The starting design is a nanobody that lies against a largely helical patch of a DUF479 domain-containing protein from Chloroflexota.

Target: MNWLAHLFLSDDDIEHRIGNIIADWVKGEARAQFSPGIQRGFASHRLIDLYTDAHPVVARSKARIESPFRRYAAILVDVFYDHFLAVDWEHYCKTPLREWTASVYAQLAAHGHRLPEQARAGLQRMADDDWLGSYATLDGIEATLRRMSRRLSRPNHLGEAAPQLTAHYAELRADFHDFFPELQAYARAVRTARSEFIMAVIP

Starting binder: QVQLAESGGGLVQPGGSLRLSCSASGGIDRFELVGWYRQAPGKQRELVASIYLGKKEPTNYADSVKGRFTISRDNVEKRVYLEMNNLKPEDTAVYYCNAQKGEDDYWGQGTQVTVSS

Computed backbone of the complex, before any changes:
């Protein structure tokens, strides 16, 4: 899953949310310096991604991606699922997407001193340009894929893959709604898991 | 009152096998996350293996038991098992079943596993 889903599945607890969103910047033993609540967020992030990557519905969505974009299928489905979460937001949350994202940006900014500098900078760019809200549009998805393409070290076609979303739109949207309720249930169970379990699943 | 019951512990030689069973009043499948934990004397309780009881059943294992232990669910008997193979003296501990759903969090009384020549 991508940033919108991870933030949404982390509930309102600031430490759990911080851990869930910064897991991409904080690896290995560096995680030990963070509070137990943030460490729960690291575990949730990992387990959500592992669950997603192993799920048969997600495999079905990945199989819809056509050449020459098949090697990006995991990245594309993650981004496309955040698009459907944003587009169909009212099915999952009573607070309008714009109000919800504004509150998340404010919350993360208020706790910026707790974040590693690289993560803080990345989240500030996300907030300044409202990346999470932009996931609701095809232009926003295209911009997201172009940003991800520029971060890759090798020449690639990831930034050209947005047409894969429109080519399979109805099927990918149906797949998302088959999948996401199961992920929500799993994320809730993991979020309240015992400390012994959490400590065992953090690499 | 929910009661968890472990069975299958005992004394075994190194390299041997045991199968632990966890059951709950009303069936183990009323829970979402079930795990086996162990505690050796003077050590902290640690996760051995866990299983999520959804349509998809992700499992997690402690590094020290990967490839030797298998956690599984029996949908007919409504039990969770821990199959323990190639047992080592370091596996000697009291083994506990834990089952969770939301705020519900229950432990069994524990079953002793002793691996000794």
């Amino acid at each position: 899953m991508n940033w919108l889903a991870h933030l949404f599945l982390s509930d309102d607890d600031i430490e759990h949310r911080i851990g869930n969103i910064i897991a991409d910047w904080v690896k290995g033993e560096a995680r030990a310096q963070f509070s137990p609540g943030i460490q729960r967020g690291f575990a949730s992030h990992r387990l959500i991604d592992l669950y997603t990557d192993a799920h048969p519905v997600v495999a079905r969505s990945k199989a819809r991606i056509e050449s020459p974009f098949r090697r990006y299928a995991a990245i594309l489905v993650d981004v496309f699922y955040d698009h459907f979460l944003a587009v169909d937001w009212e099915h999952y949350c009573k607070t309008p997407l714009r109000e919800w994202t504004a509150s998340v940006y404010a919350q993360l900014a208020a706790h910026g001193h707790r974040l590693p500098e690289q993560a803080r900078a990345g989240l500030q760019r996300m907030a300044d340009d409202d990346w999470l809200g932009s996931y609701a549009t095809l232009d926003g998805i295209e911009a997201t894929l172009r940003r991800m393409s520029r971060r890759l070290s090798r020449p690639n076609h990831l930034g050209e893959a947005a047409p894969q979303l429109t080519a399979h739109y109805a099927e990918l949207r149906a797949d998302f709604h088959d999948f996401f309720p199961e992920l929500q249930a799993y994320a809730r169970a993991v979020r309240t898991a015992r400390s012994e379990f959490i400590m065992a699943v953090i690499p | 009152q929910v009661q968890l019951a472990e069975s299958g512990g005992g004394l075994v030689q190194p390299g041997g096998s045991l199968r632990l069973s966890c059951s709950a009043s009303g069936g183990i499948d009323r829970f979402e996350l079930v795990g086996w934990y162990r505690q050796a004397p003077g050590k902290q309780r640690e996760l051995v293996a866990s299983i999520y009881l959804g349509k998809k059943e992700p499992t997690n294992y402690a590094d020290s038991v990967k490839g030797r232990f298998t956690i599984s669910r029996d949908n007919v008997e409504k039990r969770v098992y821990l199959e323990m193979n190639n047992l080592k003296p370091e596996d000697t501990a009291v083994y506990y079943c834990n089952a969770q759903k939301g705020e519900d969090d229950y432990w069994g009384q524990g079953t002793q596993v002793t691996v000794s020549s």

With both chains numbered sequentially, the binder's CDR1 rests on target A189 and A193, CDR2 on target Y51, P56, Y186 and A189, and CDR3 on the target's T192–R194 loop. Framework residues cover target E196, F197, A200 and V201. All structures and binding effects here are computed estimates, untested by experiment.

## Design 1: Y52L

Problem: Binder Y52 packs against target Y186 and A189. True or false: Y52L weakens predicted binding.

Solution: True, and greatly. No reliable bound arrangement emerges. Leucine keeps the hydrophobic character but probably cannot replace the broad ring.

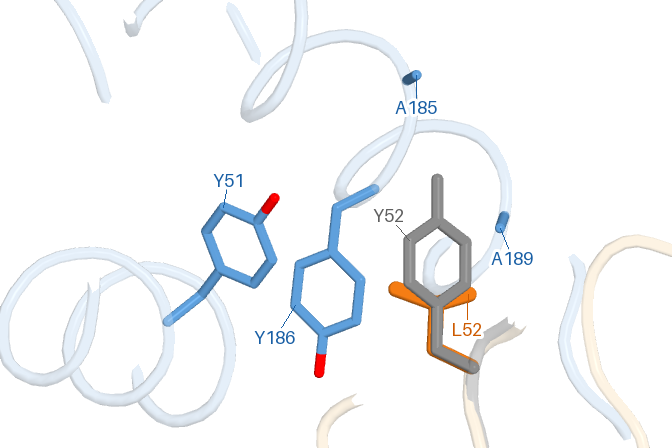
Y52L on the earlier pose near target Y186 and A189, with the old side chain gray, the new one orange and target residues blue. Only one of the repeated predictions is pictured each time, with dashes for its possible hydrogen bonds; the description keeps to bonds found in a majority of the models.

## Design 2: K56T

Problem: Binder K56 lies against target Y51 and P56. Suppose K56T were present. Would the binder become poorer?

Solution: No, it is predicted to be better. Threonine hydrogen-bonds to target Y51 and packs on H55 and P56, while binder K55 gains a salt bridge to target E182. An uncharged residue may suit this ring-lined spot better than lysine. This becomes the best design so far, the base for further mutations.

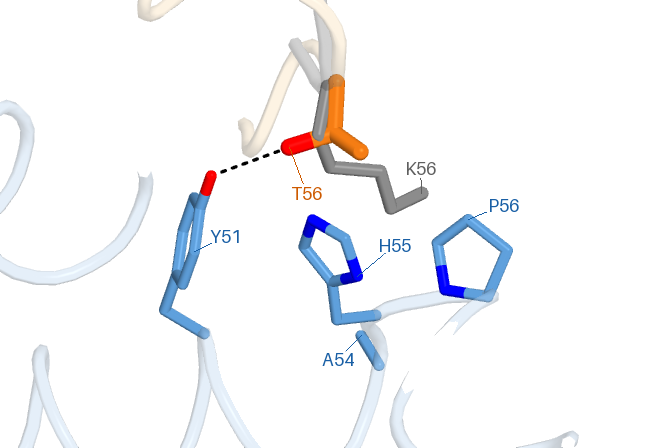
K56T beside target Y51, H55 and P56.

## Design 3: N98S

Problem: Binder N98, in CDR3, only grazes target R194. Should N98S be considered a gain-of-binding variant?

Solution: No, predicted binding is about the same. Serine hydrogen-bonds to target R194, and binder Y37 also meets that arginine. A new hydrogen bond may merely replace one with water. N98 stays.

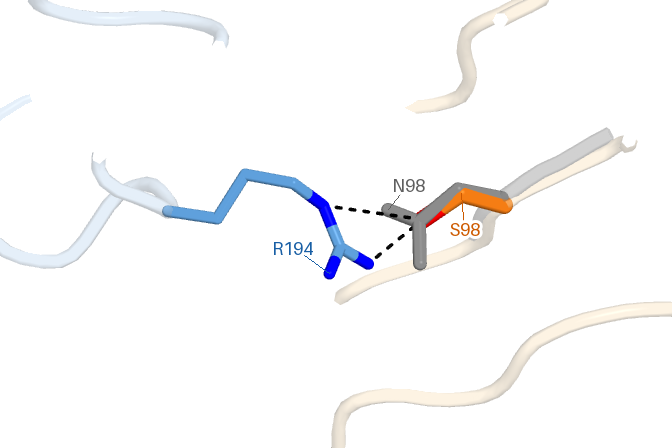
N98S beside target R194.

## Design 4: Y52W

Problem: Binder Y52 sits on target Y186 and A189. Would Y52W make binding worse or better?

Solution: Much worse, the model predicts. Tryptophan adds target A185, and binder Q100 gains hydrogen bonds, but binder T56, P58 and N60 lose their respective contacts with target Y51, Y186 and F197. The larger ring seems to displace its neighbors.

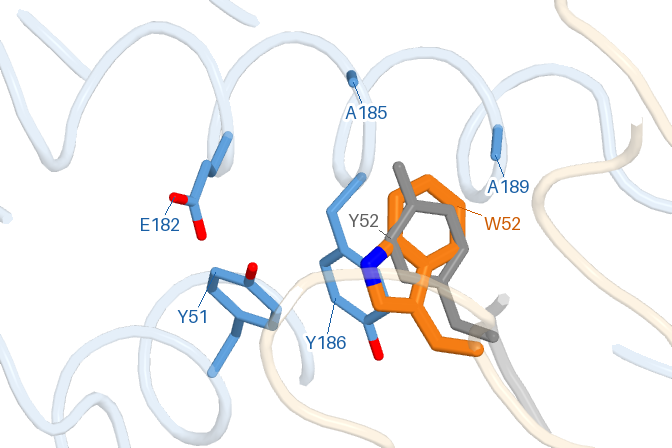
Y52W among target A185, Y186 and A189.

## Design 5: K55H+D105Y

Problem: Binder K55 and D105 form salt bridges with target E182 and R194, respectively. Is K55H+D105Y likely to harm binding?

Solution: Yes, the predicted harm is large. Histidine still touches target E182, and tyrosine packs on target R194 and hydrogen-bonds to E196. Both salt bridges vanish, however, and binder L47 and N60 leave target F197. Lost charge pairing is a plausible cause, though neither mutation can be blamed individually.

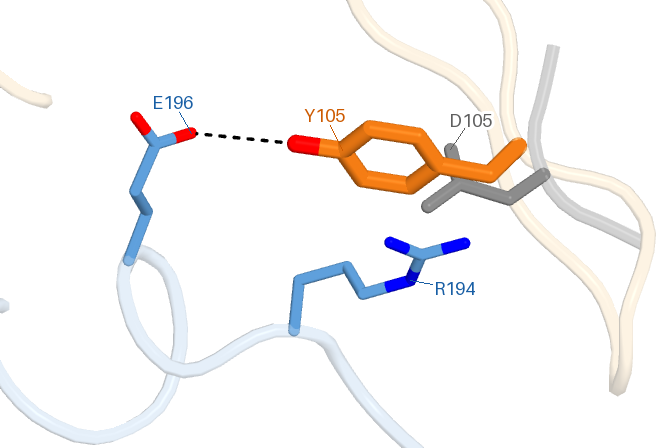
D105Y beside target R194 and E196.

## Design 6: Y52F

Problem: Binder Y52 meets target Y186 and A189 with a hydroxyl-bearing ring. True or false: Y52F lowers predicted affinity.

Solution: True, it is weaker. Phenylalanine keeps both contacts and adds target A185. Since only the hydroxyl is removed, that group probably contributes something packing cannot.

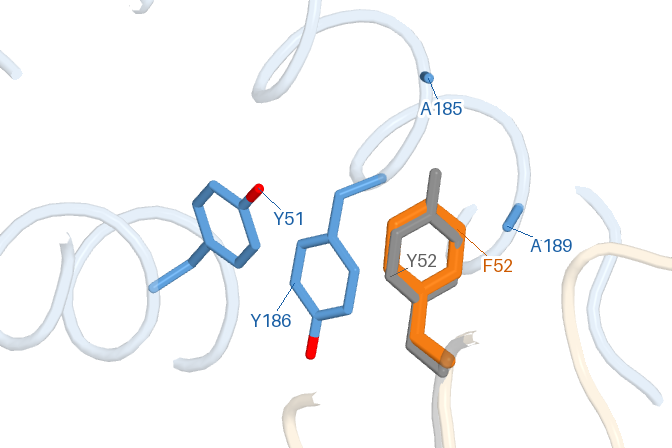
Y52F among target A185, Y186 and A189.

## Design 7: Y52V+T56S

Problem: Binder Y52 contacts target Y186 and A189, and binder T56 contacts target Y51, H55 and P56. With Y52V+T56S, would the binder be poorer?

Solution: Yes, far poorer in the prediction. Valine keeps tyrosine's partners, but the binder shifts, serine only brushes target E182, and binder K55 loses its salt bridge. Shrinking both side chains may leave CDR2 poorly supported.

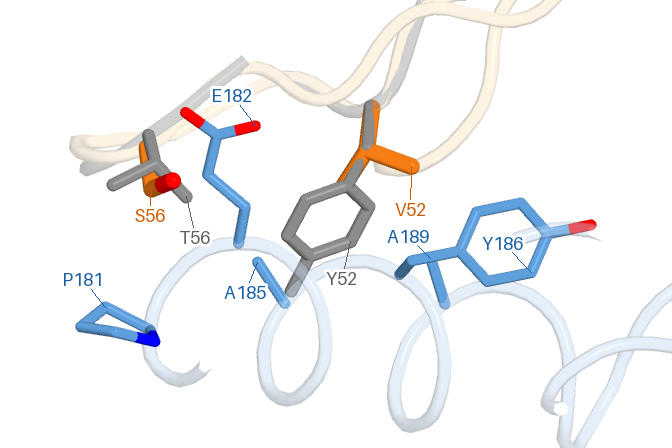
Y52V+T56S near target E182, Y186 and A189, with the old binder laid onto the new pose.

## Design 8: Y52R

Problem: Binder Y52 covers target Y186 and A189. Does Y52R count as a gain-of-binding variant?

Solution: No, a large loss is predicted, with no dependable docking position. A flexible, charged side chain probably suits this mostly nonpolar surface poorly.

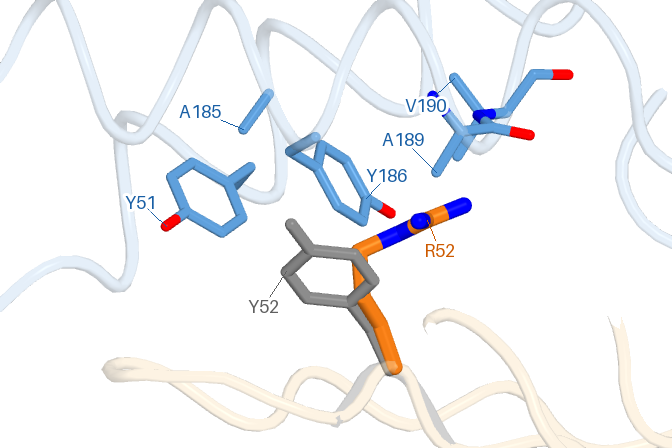
Y52R on the earlier pose near target Y186 and A189.

## Design 9: E32L

Problem: Binder E32, in CDR1, rests on target A189. Would E32L make binding worse or better?

Solution: Neither, by prediction. Leucine touches the same alanine, whose small surface apparently offers little reward for added hydrophobicity. The mutation is not kept.

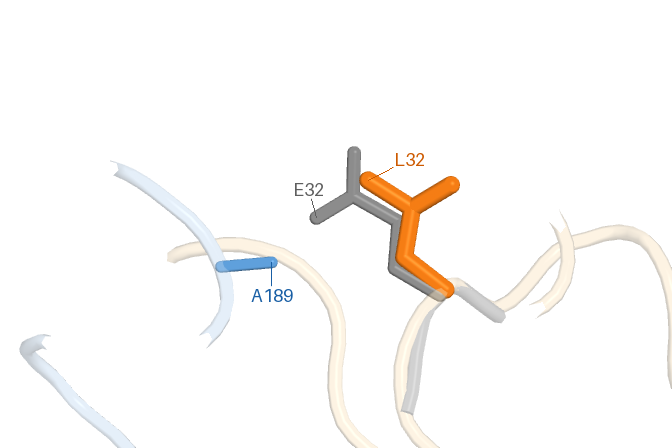
E32L beside target A189.

## Design 10: Y52I+D105E

Problem: Binder Y52 packs on target Y186 and A189, while binder D105 pairs with target R194. Is Y52I+D105E likely to be harmful?

Solution: Yes, predicted binding falls sharply, and the model finds no trustworthy complex. Glutamate preserves the charge, so earlier results make the missing tyrosine the likelier cause, although this pair cannot establish it.

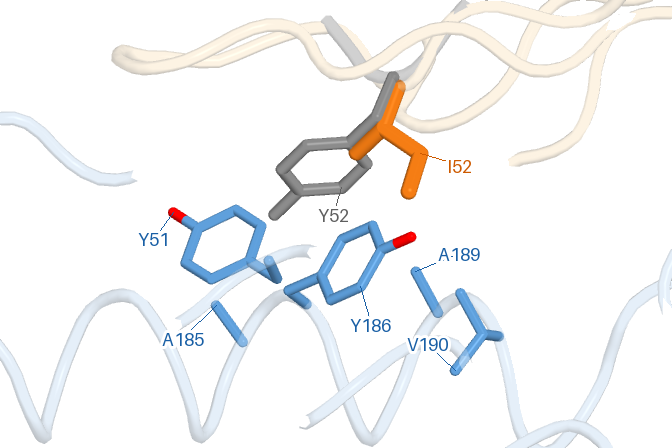
Y52I on the earlier pose near target Y186 and A189.

## Design 11: Y52V

Problem: Binder Y52 leans on target Y186 and A189. True or false: Y52V alone, with binder T56 intact, weakens predicted binding.

Solution: True, by a wide margin. Valine reaches both partners, but binder K55 loses target E182 and binder T56 loses its hydrogen bond to target Y51. The large loss therefore does not require T56S, and tyrosine seems to position the surrounding loop.

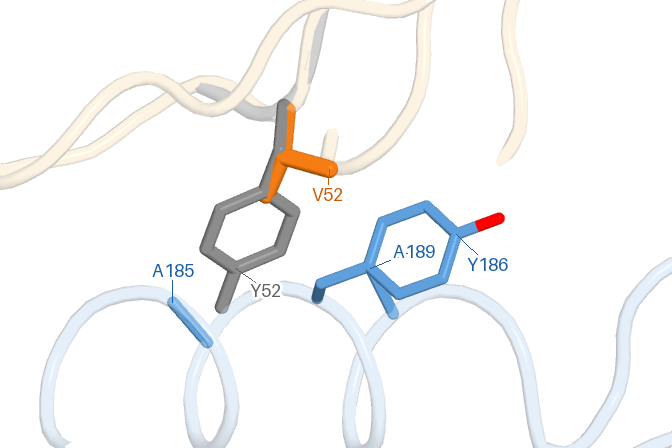
Y52V near target Y186 and A189, with the old binder laid onto the new pose.

## Design 12: E32D+D104A

Problem: Binder E32 touches target A189, while binder D104, in CDR3, has no lasting target contact. Suppose E32D+D104A were present. Would binding suffer?

Solution: No, it is predicted to improve. Aspartate barely reaches target A189, and alanine makes no stable contact, so direct interactions do not explain the gain. Binder Q100 gains hydrogen bonds to target T192 and the A189 backbone, and binder Y37 meets target R194. The loops may settle differently, but neither mutation earns sole credit. Both enter the best design so far.

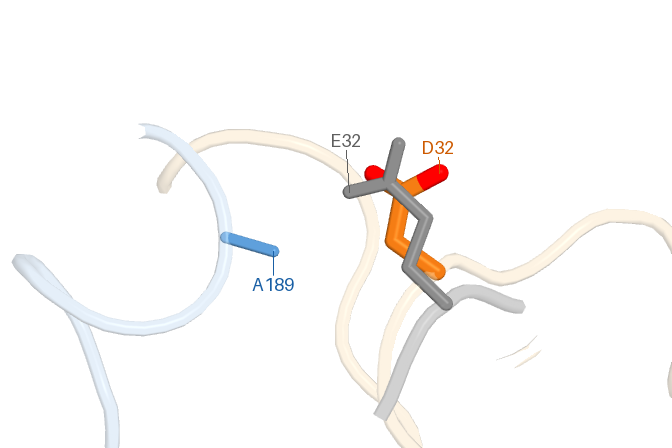
E32D beside target A189.

## Design 13: T56F

Problem: Binder T56 hydrogen-bonds to target Y51 and packs on P56. Should T56F be considered a gain-of-binding variant?

Solution: No, it is predicted to be neutral. Phenylalanine spreads over target Y51, A54, H55 and P56, but the hydrogen bond and binder K55's salt bridge disappear. Broader packing may offset these losses. T56 stays.

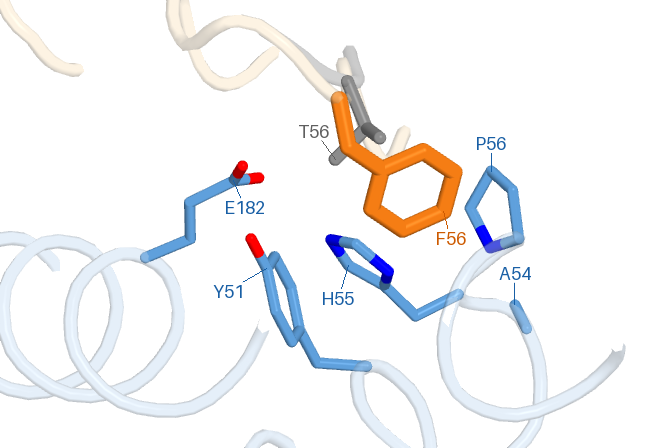
T56F among target Y51, A54, H55 and P56.

## Design 14: P58L

Problem: Binder P58, in CDR2, lies against target Y51 and Y186. Would P58L make binding worse or better?

Solution: Better, according to the model. Leucine keeps both partners. Binder Y52 now reaches target Y51, and binder L33 reaches target F197, although binder K55's salt bridge and T56's hydrogen bond to target Y51 drop out. Removing proline's constraint may let CDR2 settle more favorably. P58L joins the best design so far.

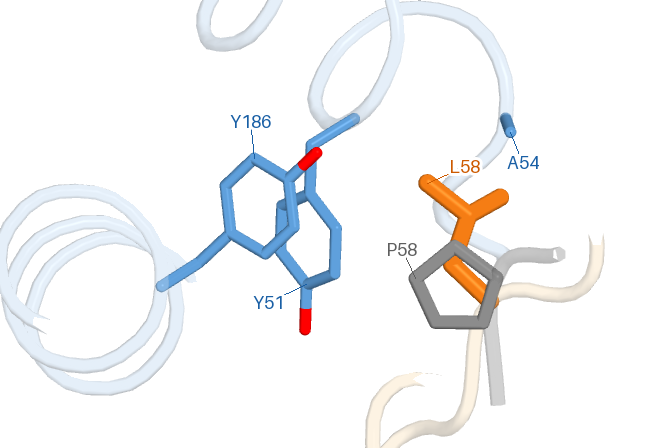
P58L beside target Y51 and Y186.

## Design 15: Q100W+G102Q

Problem: Binder Q100 packs on target R194 and hydrogen-bonds to its backbone, while binder G102's backbone hydrogen-bonds to target T192. Is Q100W+G102Q likely to be harmful?

Solution: Yes, weaker binding is predicted. Tryptophan packs on target A193 and R194, but the new glutamine finds no regular partner. Both hydrogen bonds are lost, which may explain the combined result.

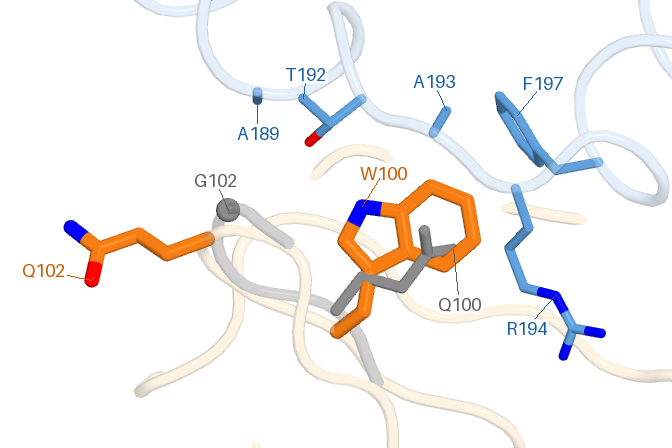
Q100W+G102Q near target T192, A193 and R194.

## Design 16: Q100Y

Problem: Binder Q100 holds the backbone of target R194. True or false: Q100Y weakens predicted binding.

Solution: True, it becomes weaker. Tyrosine packs on target A193, R194 and F197 and hydrogen-bonds to R194, but the backbone bond is gone, and binder W107 loses that arginine. This loop appears to favor a slim amide over a bulky ring.

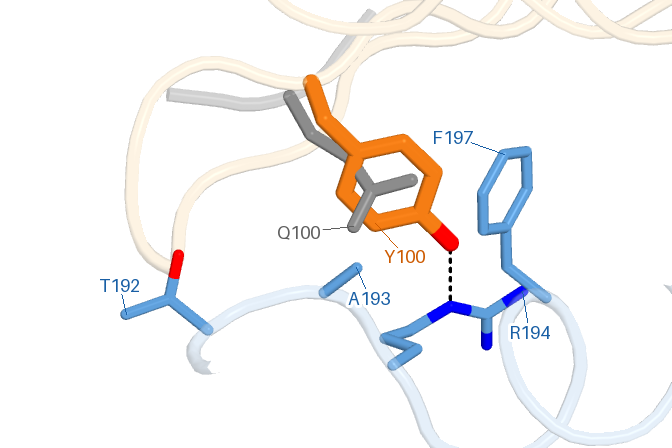
Q100Y among target A193, R194 and F197.

## Design 17: L58T

Problem: Binder L58 packs on target Y51 and Y186. Suppose L58T were present. Would the binder become poorer?

Solution: No, it is predicted to be about as good. Threonine keeps both partners while contacts elsewhere reshuffle. This suggests that leaving proline matters more than leucine's hydrophobicity. L58 stays.

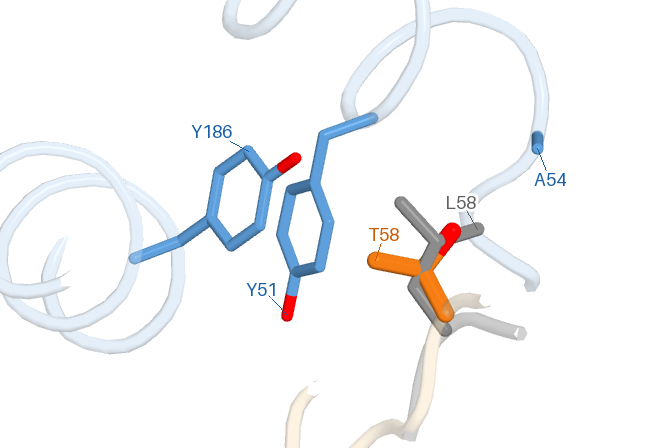
L58T beside target Y51 and Y186.

## What the target wants

The best design overall carries E32D+K56T+P58L+D104A. Its interface is modeled confidently, and its predicted binding is far better than the start's.

Final binder: QVQLAESGGGLVQPGGSLRLSCSASGGIDRFDLVGWYRQAPGKQRELVASIYLGKTELTNYADSVKGRFTISRDNVEKRVYLEMNNLKPEDTAVYYCNAQKGEADYWGQGTQVTVSS

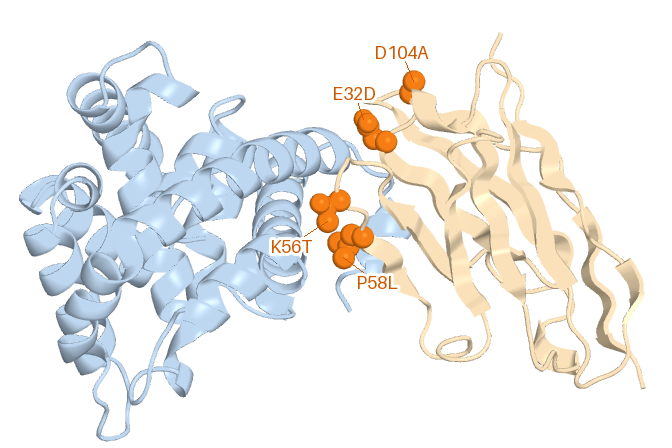
The final complex, with the target pale blue, the binder pale orange and side chains that differ from the start as orange spheres.

Above all, the predictions favor tyrosine at binder position 52. In the final model it packs on target Y51, Y186 and A189 and hydrogen-bonds to the Y186 backbone, a bond phenylalanine's side chain cannot make. Nearby, they favor uncharged threonine or phenylalanine over lysine at binder position 56, and leucine or threonine over proline at 58.

At the target's T192–R194 loop, they favor binder Q100 for its backbone hydrogen bond. Binder G102, D105 and K55, which meet target T192, R194 and E182, look worth keeping, though each is changed only in a pair. Binder framework residues Y37, R45, L47, S50 and N60 cover the target's E196–V201 stretch, but their preferences are untested.

The predictions argue against replacing binder Y52, putting large aromatics at binder position 100, or giving up the K55 and D105 charges together. Extra contacts appear to offer little when they cost well-placed existing ones.